The target is an animal Na+/K+-exchanging ATPase, possibly a single domain of it: MLQYALVHRDGEKRQIRTEQLVVGDIVEVKGGDRVPADIRVISAFGFKVDNSSLTGESEPQSRSAECTNENPLETRNIAFFSTNAVEGTCRGIVIYTGDRTVGPHSFSSK

The starting binder is a 113-residue nanobody: QVQLQESGGGLVQPGGSLRLSCAASGTKLYDGLFGWYRQAPGKERELVASILNPIEIIYAESVEGRFTISRDNVKNTLYLQMNSLKPEDTAMYYCRDFDGLSWGQGTQVTVSS

A model of the two together, with the target as the first chain:
Amino acid sequence: MLQYALVHRDGEKRQIRTEQLVVGDIVEVKGGDRVPADIRVISAFGFKVDNSSLTGESEPQSRSAECTNENPLETRNIAFFSTNAVEGTCRGIVIYTGDRTVGPHSFSSK
Amino acid sequence: QVQLQESGGGLVQPGGSLRLSCAASGTKLYDGLFGWYRQAPGKERELVASILNPIEIIYAESVEGRFTISRDNVKNTLYLQMNSLKPEDTAMYYCRDFDGLSWGQGTQVTVSS
Repeated sequence: MLQYALVHRDGEKRQIRTEQLVVGDIVEVKGGDRVPADIRVISAFGFKVDNSSLTGESEPQSRSAECTNENPLETRNIAFFSTNAVEGTCRGIVIYTGDRTVGPHSFSSK
Repeated sequence: QVQLQESGGGLVQPGGSLRLSCAASGTKLYDGLFGWYRQAPGKERELVASILNPIEIIYAESVEGRFTISRDNVKNTLYLQMNSLKPEDTAMYYCRDFDGLSWGQGTQVTVSS
């Protein structure tokens, strides 16, 4: 299944395949999208994610630009690969791509 | 309006060091999300280092342990200390404000004997 992400490259928005994302790409995610990589949220407008595939939580979780916890799994400014955007929009920076394991490895970037 | 001005680039021998500076106006570095990117000829810009909040610093694997990002909130200036430079570090280096998606003009770093 091919998945695409909306990225800002060369001063324009482009759709590229998720596996072509690199660390440092700026992506936009909106309700209905699958989160295409581990991203650090830069700005968000009513942005909520369904983390049930990652954490088992059933309630949509708000994401925002504010770092609210030193633990990447608990902070509101990280959205994880393969979770689902439920509503709103966000813009974020790719910190890890789909070829890398989500979770414990993210903690070493501190 | 955010304006970013890079400086400190130049020609350096392999193993040498440089410190890049990015003077910011129209924003406060301590509140913002900033980073350094580089672009070698024929390649897309790539992230080198970012400072995303007071405790979150991210480096590209190719520069980890050699480069250090920092900021001086009094001078409102972002720095990139580059040590143990290699020829593959040759590129135009840009600072970027992630909130406004602004770029600086760039400063050239050339590592050659």

The site lies mostly on target strands, where I26, I42, I93 and I95 offer hydrophobic surface beside R9, R14, R40 and R91. The nanobody's CDR loops meet the isoleucines, R40 and R91. In its framework, Y37 hydrogen-bonds to the backbone of target G24, L47 lies against V23 and G24, and E44 forms salt bridges with R9 and R14.

All structures and binding outcomes here are predictions from modeled complexes, not measurements. Numbering is sequential along each chain, without an antibody scheme, and every swap is in the binder.

## Variant 1: positions 33 and 52

Predicted binding strength for the L33M, L52Q variant seems lower than for the starting design. L33 in CDR1 rests on target R40 and I42, and L52 in CDR2 on R40 and I93. Flexible methionine and polar glutamine may cover this patch less well, but the variant has no reliable pose in which to check.

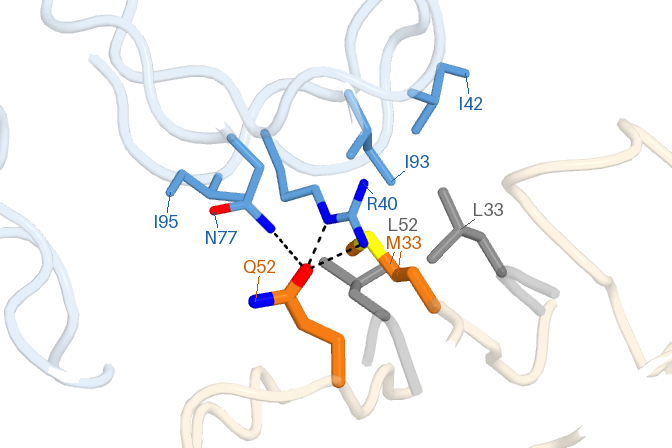
L33M and L52Q near target R40, I42 and I93, with old side chains gray, new ones orange and target residues blue. The close-ups each come from a single predicted structure, whose polar contacts are dashed; the text follows the consensus of the predictions, so the two can differ.

## Variant 2: positions 33, 53 and 98

With L33D, N53G and F98H, modeled binding comes out weaker than for the starting design. Originally, L33 meets target R40 and I42, N53 in CDR2 meets C67, and F98 in CDR3 covers I42 and I93. Polar histidine may suit those isoleucines poorly, though the uncertain pose leaves the cause open.

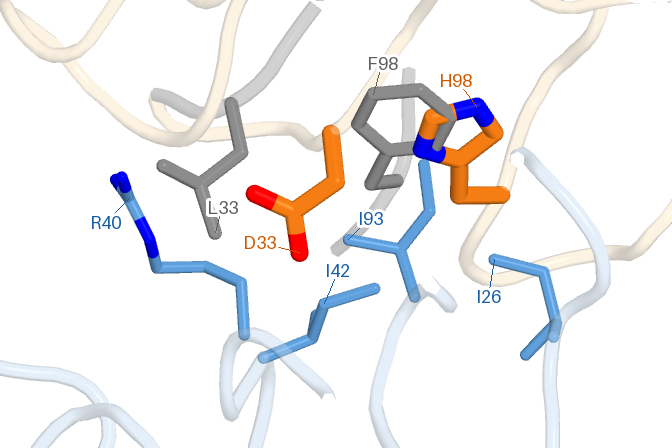
F98H and L33D beside target I26, R40, I42 and I93.

## Variant 3: positions 96 and 101

Here R96S and L101I are examined. Predicted binding is diminished by them. Both sit in CDR3, where R96 only grazes target G24 and I26, while L101 lies against I26 and R91. Isoleucine branches closer to the backbone and might fit differently, but the model cannot place this variant with confidence.

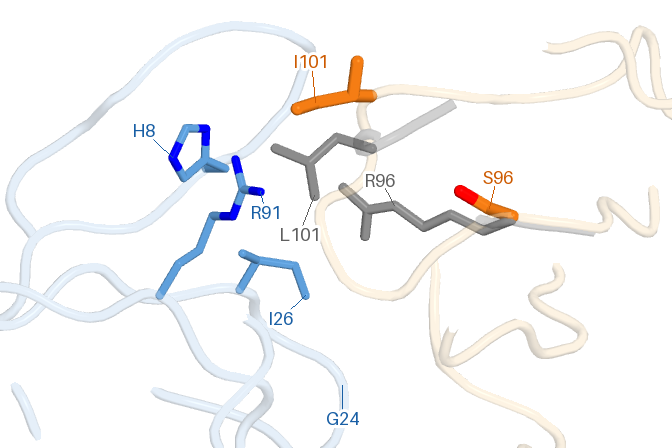
L101I and R96S, laid onto the earlier pose, near target H8, G24, I26 and R91.

## Variant 4: positions 33 and 101

As far as predicted binding goes, L33Y with L101D is detrimental. Tyrosine adds bulk where leucine meets target R40 and I42, and aspartate puts a short, charged group where leucine meets I26 and R91. Either could be costly, and no dependable pose emerges.

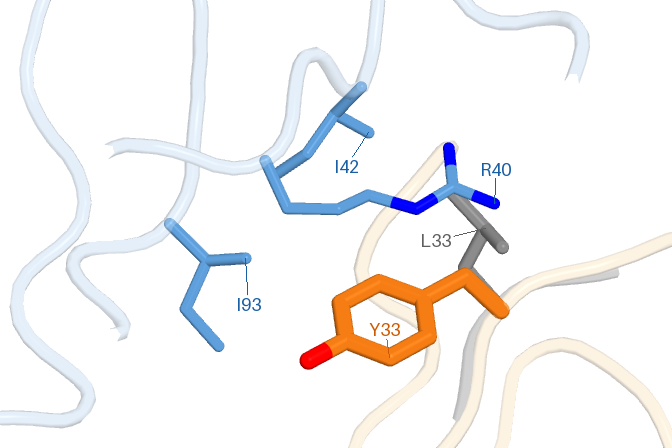
L33Y, laid onto the earlier pose, beside target R40, I42 and I93.

## Variant 5: positions 96 and 99

Computed binding strength for the R96V, D99Y variant seems lower than for the starting design. R96 hardly engages the target, and D99 bonds to target R91 through backbone. With the new placement unresolved, these contacts do not explain the loss.

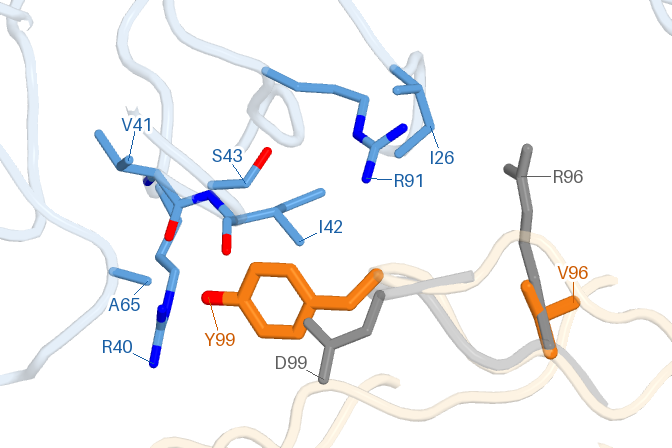
D99Y and R96V, laid onto the earlier pose, near target I26, R40, I42 and R91.

## Variant 6: positions 52, 53 and 98

With L52F, N53D and F98Y, predicted binding comes out about equal to the starting design. The pose shifts. F52 adds target I42 to leucine's partners R40 and I93, Y98 trades I42 for I26 while keeping I93, and D53 leaves C67 to brush R40. Binder L101 gains target H8, but L33 loses R40 and I58 loses I95. Gains and losses appear to cancel, and the swaps are not kept.

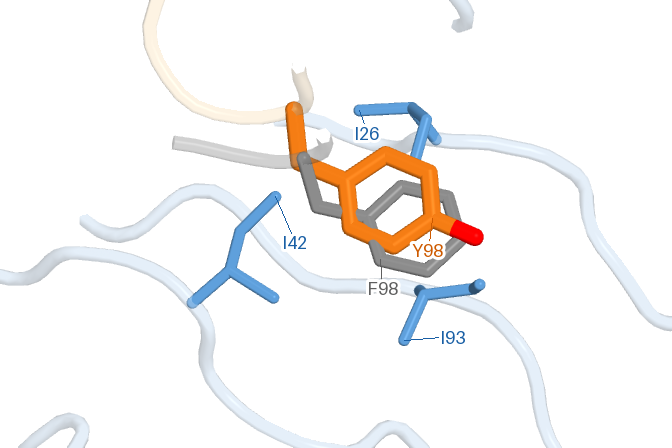
F98Y among target I26, I42 and I93.

## Variant 7: positions 56 and 98

Here E56Q and F98L are examined. Modeled binding is diminished by them. E56 in CDR2 has no lasting partner on the target, while F98 covers I42 and I93. Leucine keeps that position hydrophobic, and without a trustworthy pose the loss cannot be assigned to either swap.

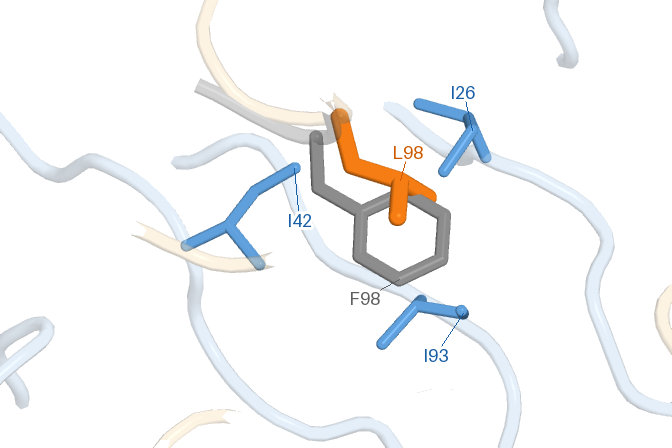
F98L next to target I26, I42 and I93.

## Variant 8: positions 57 and 101

As far as computed binding goes, I57T with L101E is neutral. In CDR2, T57 just brushes target K110, where isoleucine had no steady partner. E101 exchanges leucine's packing against I26 and R91 for a salt bridge with R91, and binder D99 loses its backbone bond to that arginine. The charge pair may merely repay what is lost. The starting design remains the best design so far.

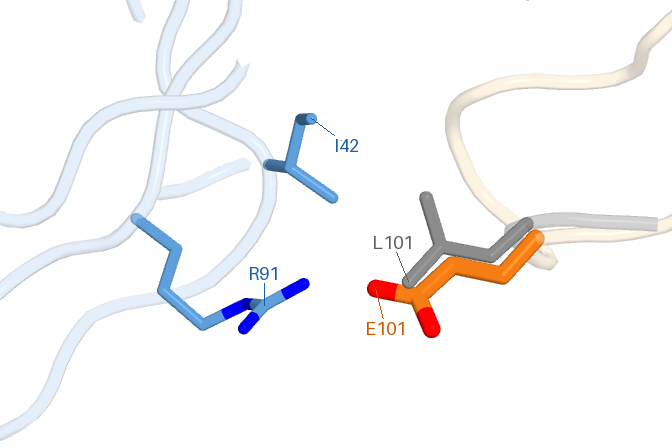
L101E near target I42 and R91, with the old binder laid onto the new pose.

## Variant 9: positions 33 and 96

Predicted binding strength for the L33D, R96L variant seems higher than for the starting design. D33 forms a salt bridge with target R40, where leucine only rested against R40 and I42. L96 makes no steady contact, but removing arginine may ease repulsion from this arginine-rich surface. Binder L101 gains I42, while D99 loses its bond to R91.

The swaps share the credit, and both carry forward in the new best design so far. L33D also appears in variant 2, so its effect evidently depends on the accompanying swaps.

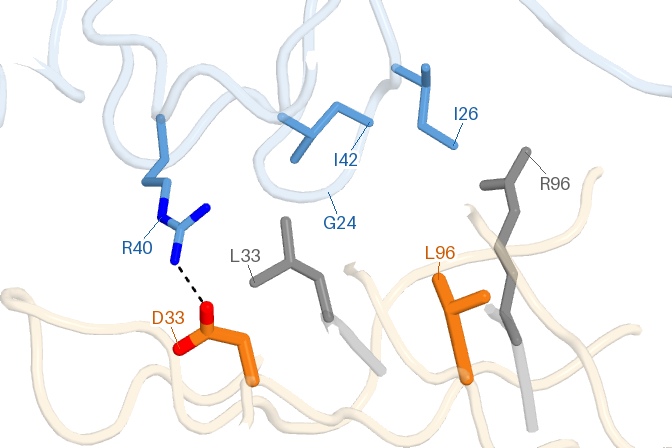
L33D and R96L beside target G24, I26, R40 and I42.

## Variant 10: positions 52 and 58

With L52D and I58F, modeled binding comes out far weaker than for the best design so far. L52 now lightly touches target R40, I93 and I95, and I58 in CDR2 rests on I95. A carboxylate beside the isoleucines, or an oversized ring at 58, could be responsible, but no credible pose confirms either.

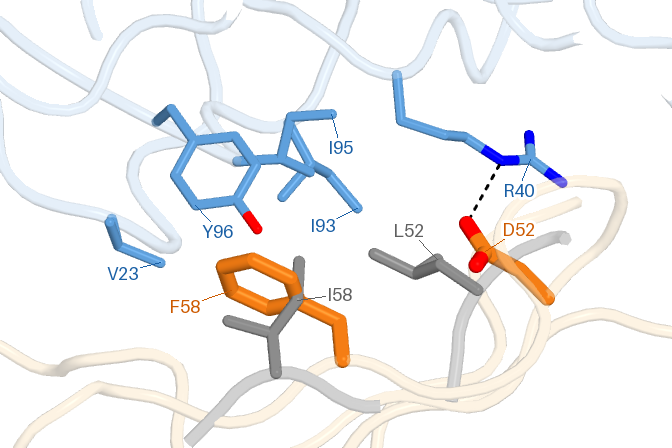
L52D and I58F near target V23, R40, I93 and I95.

## Variant 11: positions 55 and 101

Here I55Y and L101F are examined. Predicted binding is diminished by them. I55 in CDR2 nestles against target P72, I78 and I95, and tyrosine keeps none of these contacts. F101 retains I26 and R91 but trades I42 for H8.

The pose shifts, bringing binder D33 onto I42, L52 onto R40, and E56 into a salt bridge with R40. Meanwhile N53 loses target C67 and N77, and P54 loses E70. The loosening of this stretch of CDR2 seems to outweigh the gains.

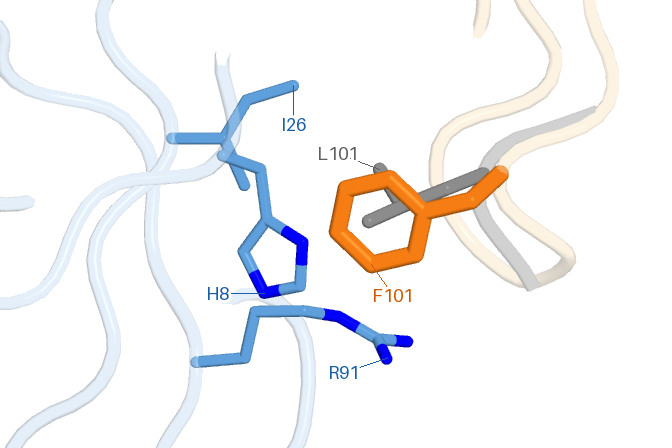
L101F beside target H8, I26 and R91, with the old binder laid onto the new pose.

## Variant 12: positions 52 and 53

As far as modeled binding goes, L52V with N53V is detrimental. V52 settles against target R40, where leucine lightly touched R40, I93 and I95. V53 keeps C67 but lacks N53's backbone hydrogen bonds to R40 and N77. Binder D33 and D99 gain packing and a salt bridge with R40, respectively, yet P54 loses I78 and I55 loses I95. Adjacent valines may bend the loop away from its hydrophobic partners.

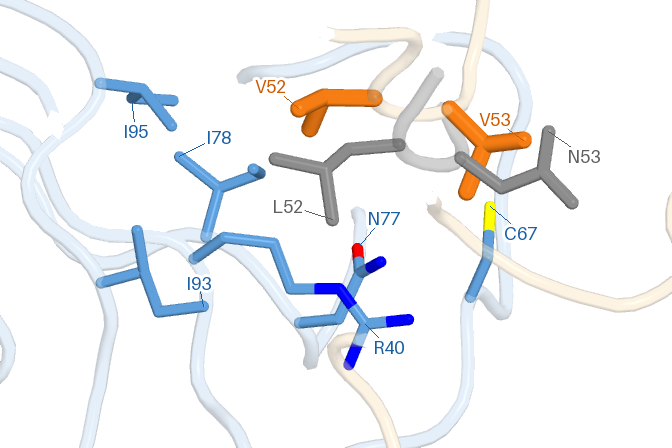
N53V and L52V near target R40, C67, N77, I78 and I95.

## Variant 13: positions 55 and 101

Computed binding strength for the I55P, L101D variant seems far lower than for the best design so far. Both swaps replace hydrophobic contacts, those of I55 with target P72, I78 and I95 and of L101 with I26, I42 and R91. Proline constrains the backbone, and aspartate may be too short to pair with R91 as glutamate does. The pose is too uncertain to tell.

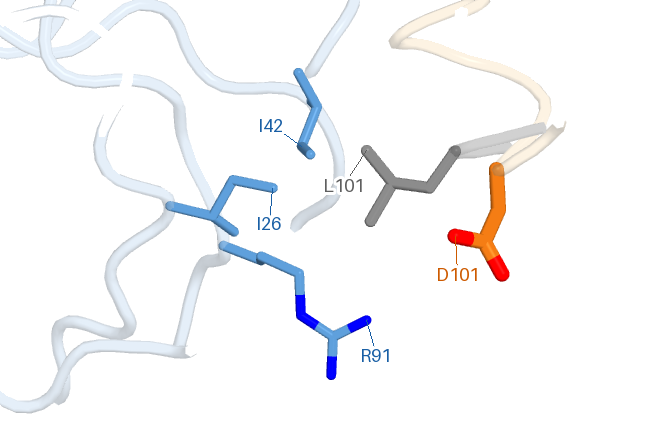
L101D, laid onto the earlier pose, near target I26, I42 and R91.

## Variant 14: positions 53 and 98

With N53G and F98N, predicted binding comes out far weaker than for the best design so far. N53 touches target C67 and bonds through backbone to R40 and N77, while F98 lies on I93. No convincing pose forms. As in variant 2, glycine at 53 accompanies a polar residue at 98, so the two effects remain entangled.

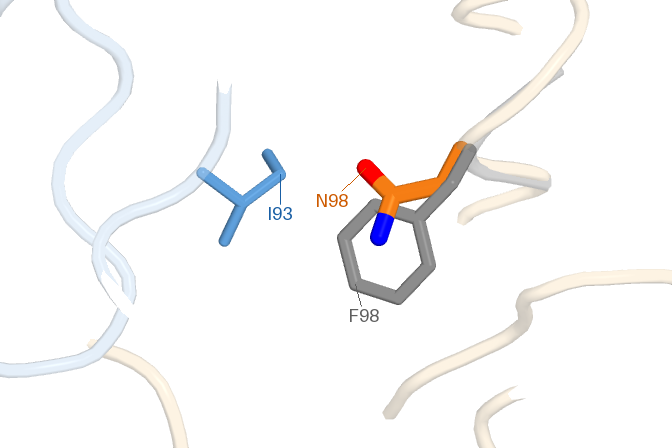
F98N, laid onto the earlier pose, beside target I93.

## Variant 15: positions 52 and 101

Here L52P and L101T are examined. Modeled binding is greatly diminished by them. Proline could distort CDR2 near target R40, I93 and I95, and small, polar threonine probably cannot span I26, I42 and R91 as leucine does. Both ideas are tentative, since the binder finds no clear placement.

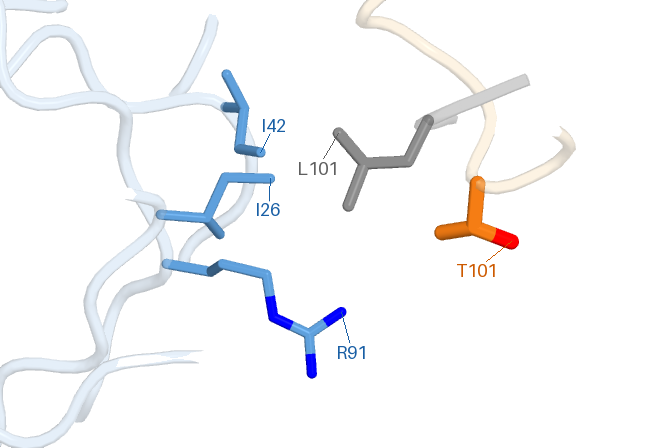
L101T, laid onto the earlier pose, near target I26, I42 and R91.

## Variant 16: positions 33 and 52

As far as predicted binding goes, D33E with L52F is detrimental. E33 preserves the salt bridge with target R40, and F52 sits more fully against R40 and I93 than leucine does. The contacts do not account for the decline, though two larger side chains may crowd the same arginine.

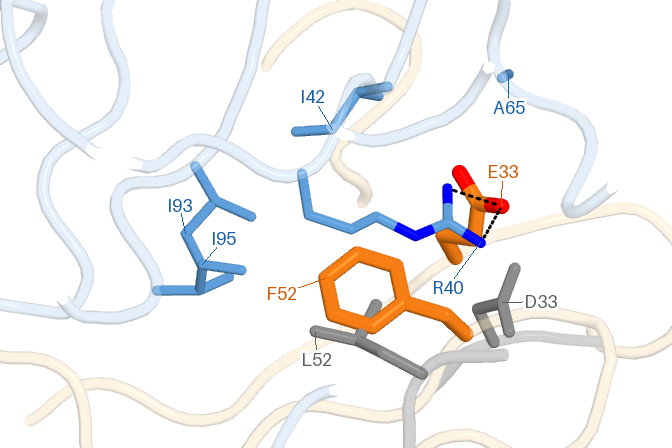
L52F and D33E around target R40, I42, I93 and I95.

## Variant 17: positions 53, 56 and 99

Predicted binding strength for the N53G, E56M, D99L variant seems higher than for the best design so far. G53 gives up target C67 and the backbone bonds to R40 and N77, now only skimming R40. M56 leans on R40 and L99 makes a backbone hydrogen bond to R91, where neither acidic predecessor had a steady partner.

The pose shifts. Binder D33 gains target I42, L52 gains I93 and F98 gains I26, while P54 leaves C67, E70 and T75. Fuller coverage of the strand isoleucines plausibly outweighs those losses, and all three swaps carry forward. Their success with N53G casts suspicion on the polar residues at 98 in variants 2 and 14.

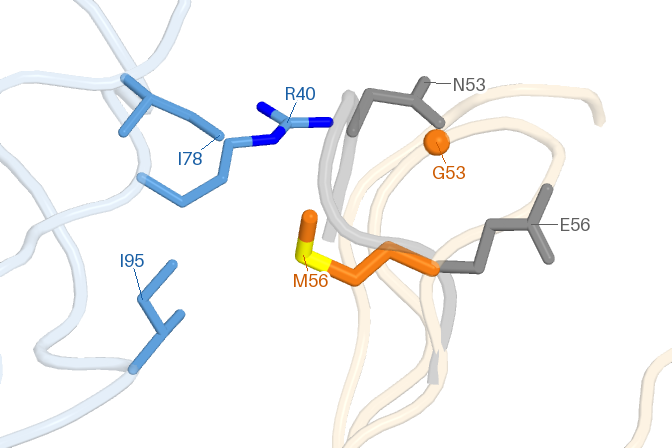
N53G and E56M near target R40, I78 and I95, with the old binder laid onto the new pose.

## Variant 18: positions 30 and 98

With Y30R and F98L, computed binding comes out stronger than for the best design so far. Position 30 in CDR1 has no steady target contact before or after. L98 retains phenylalanine's contacts with target I26, I42 and I93 and adds a backbone hydrogen bond to R91, perhaps because the smaller side chain lets CDR3 settle closer.

Both swaps are kept, though neither is isolated. F98L is also part of the weaker variant 7, so any benefit probably depends on the surrounding residues.

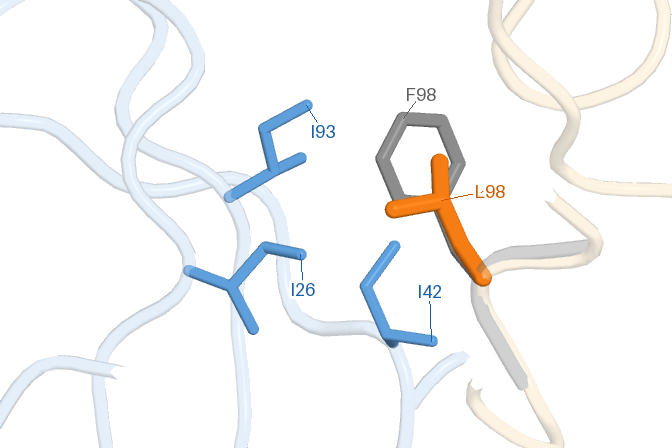
F98L against target I26, I42 and I93.

## The resulting design

Variant 18 is the best overall, carrying Y30R, L33D, N53G, E56M, R96L, F98L and D99L. It is predicted to bind far better than the starting design, with moderate confidence in the modeled interface.

Its sequence is: QVQLQESGGGLVQPGGSLRLSCAASGTKLRDGDFGWYRQAPGKERELVASILGPIMIIYAESVEGRFTISRDNVKNTLYLQMNSLKPEDTAMYYCLDLLGLSWGQGTQVTVSS

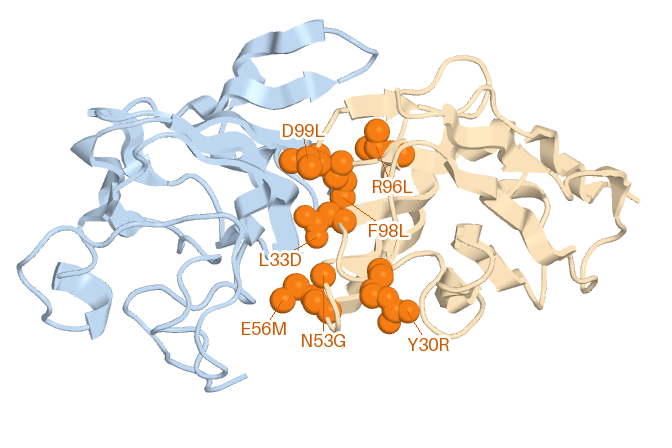
The final complex, with the target pale blue, the binder pale orange and side chains that differ from the start as orange spheres.

## What this target wants

The predictions favor hydrophobic coverage of the target's isoleucines, with charge pairs and backbone bonds to the arginines around them. In CDR3, binder L98 covers target I26, I42 and I93, L99 meets I42, and both bond through backbone to R91. L101 spans H8, I26 and R91. In CDR2, L52 lies against R40 and I93, while M56 and I58 meet I95.

At binder position 33, the favored residue is a short acid that pairs with target R40 and touches I42. Framework Y37, E44 and L47 keep their contacts with G24, R9, R14 and V23, although E44 sits near like-charged D10 and none of the three is varied.

The predictions argue against histidine or asparagine at 98, small polar residues at 101, polar residues or proline at 52, and proline or tyrosine at 55. Added aromatic bulk brings no predicted gain, and a new salt bridge may only offset lost packing. Because every variant combines swaps, these preferences are inferences, best tested in the context of the whole design.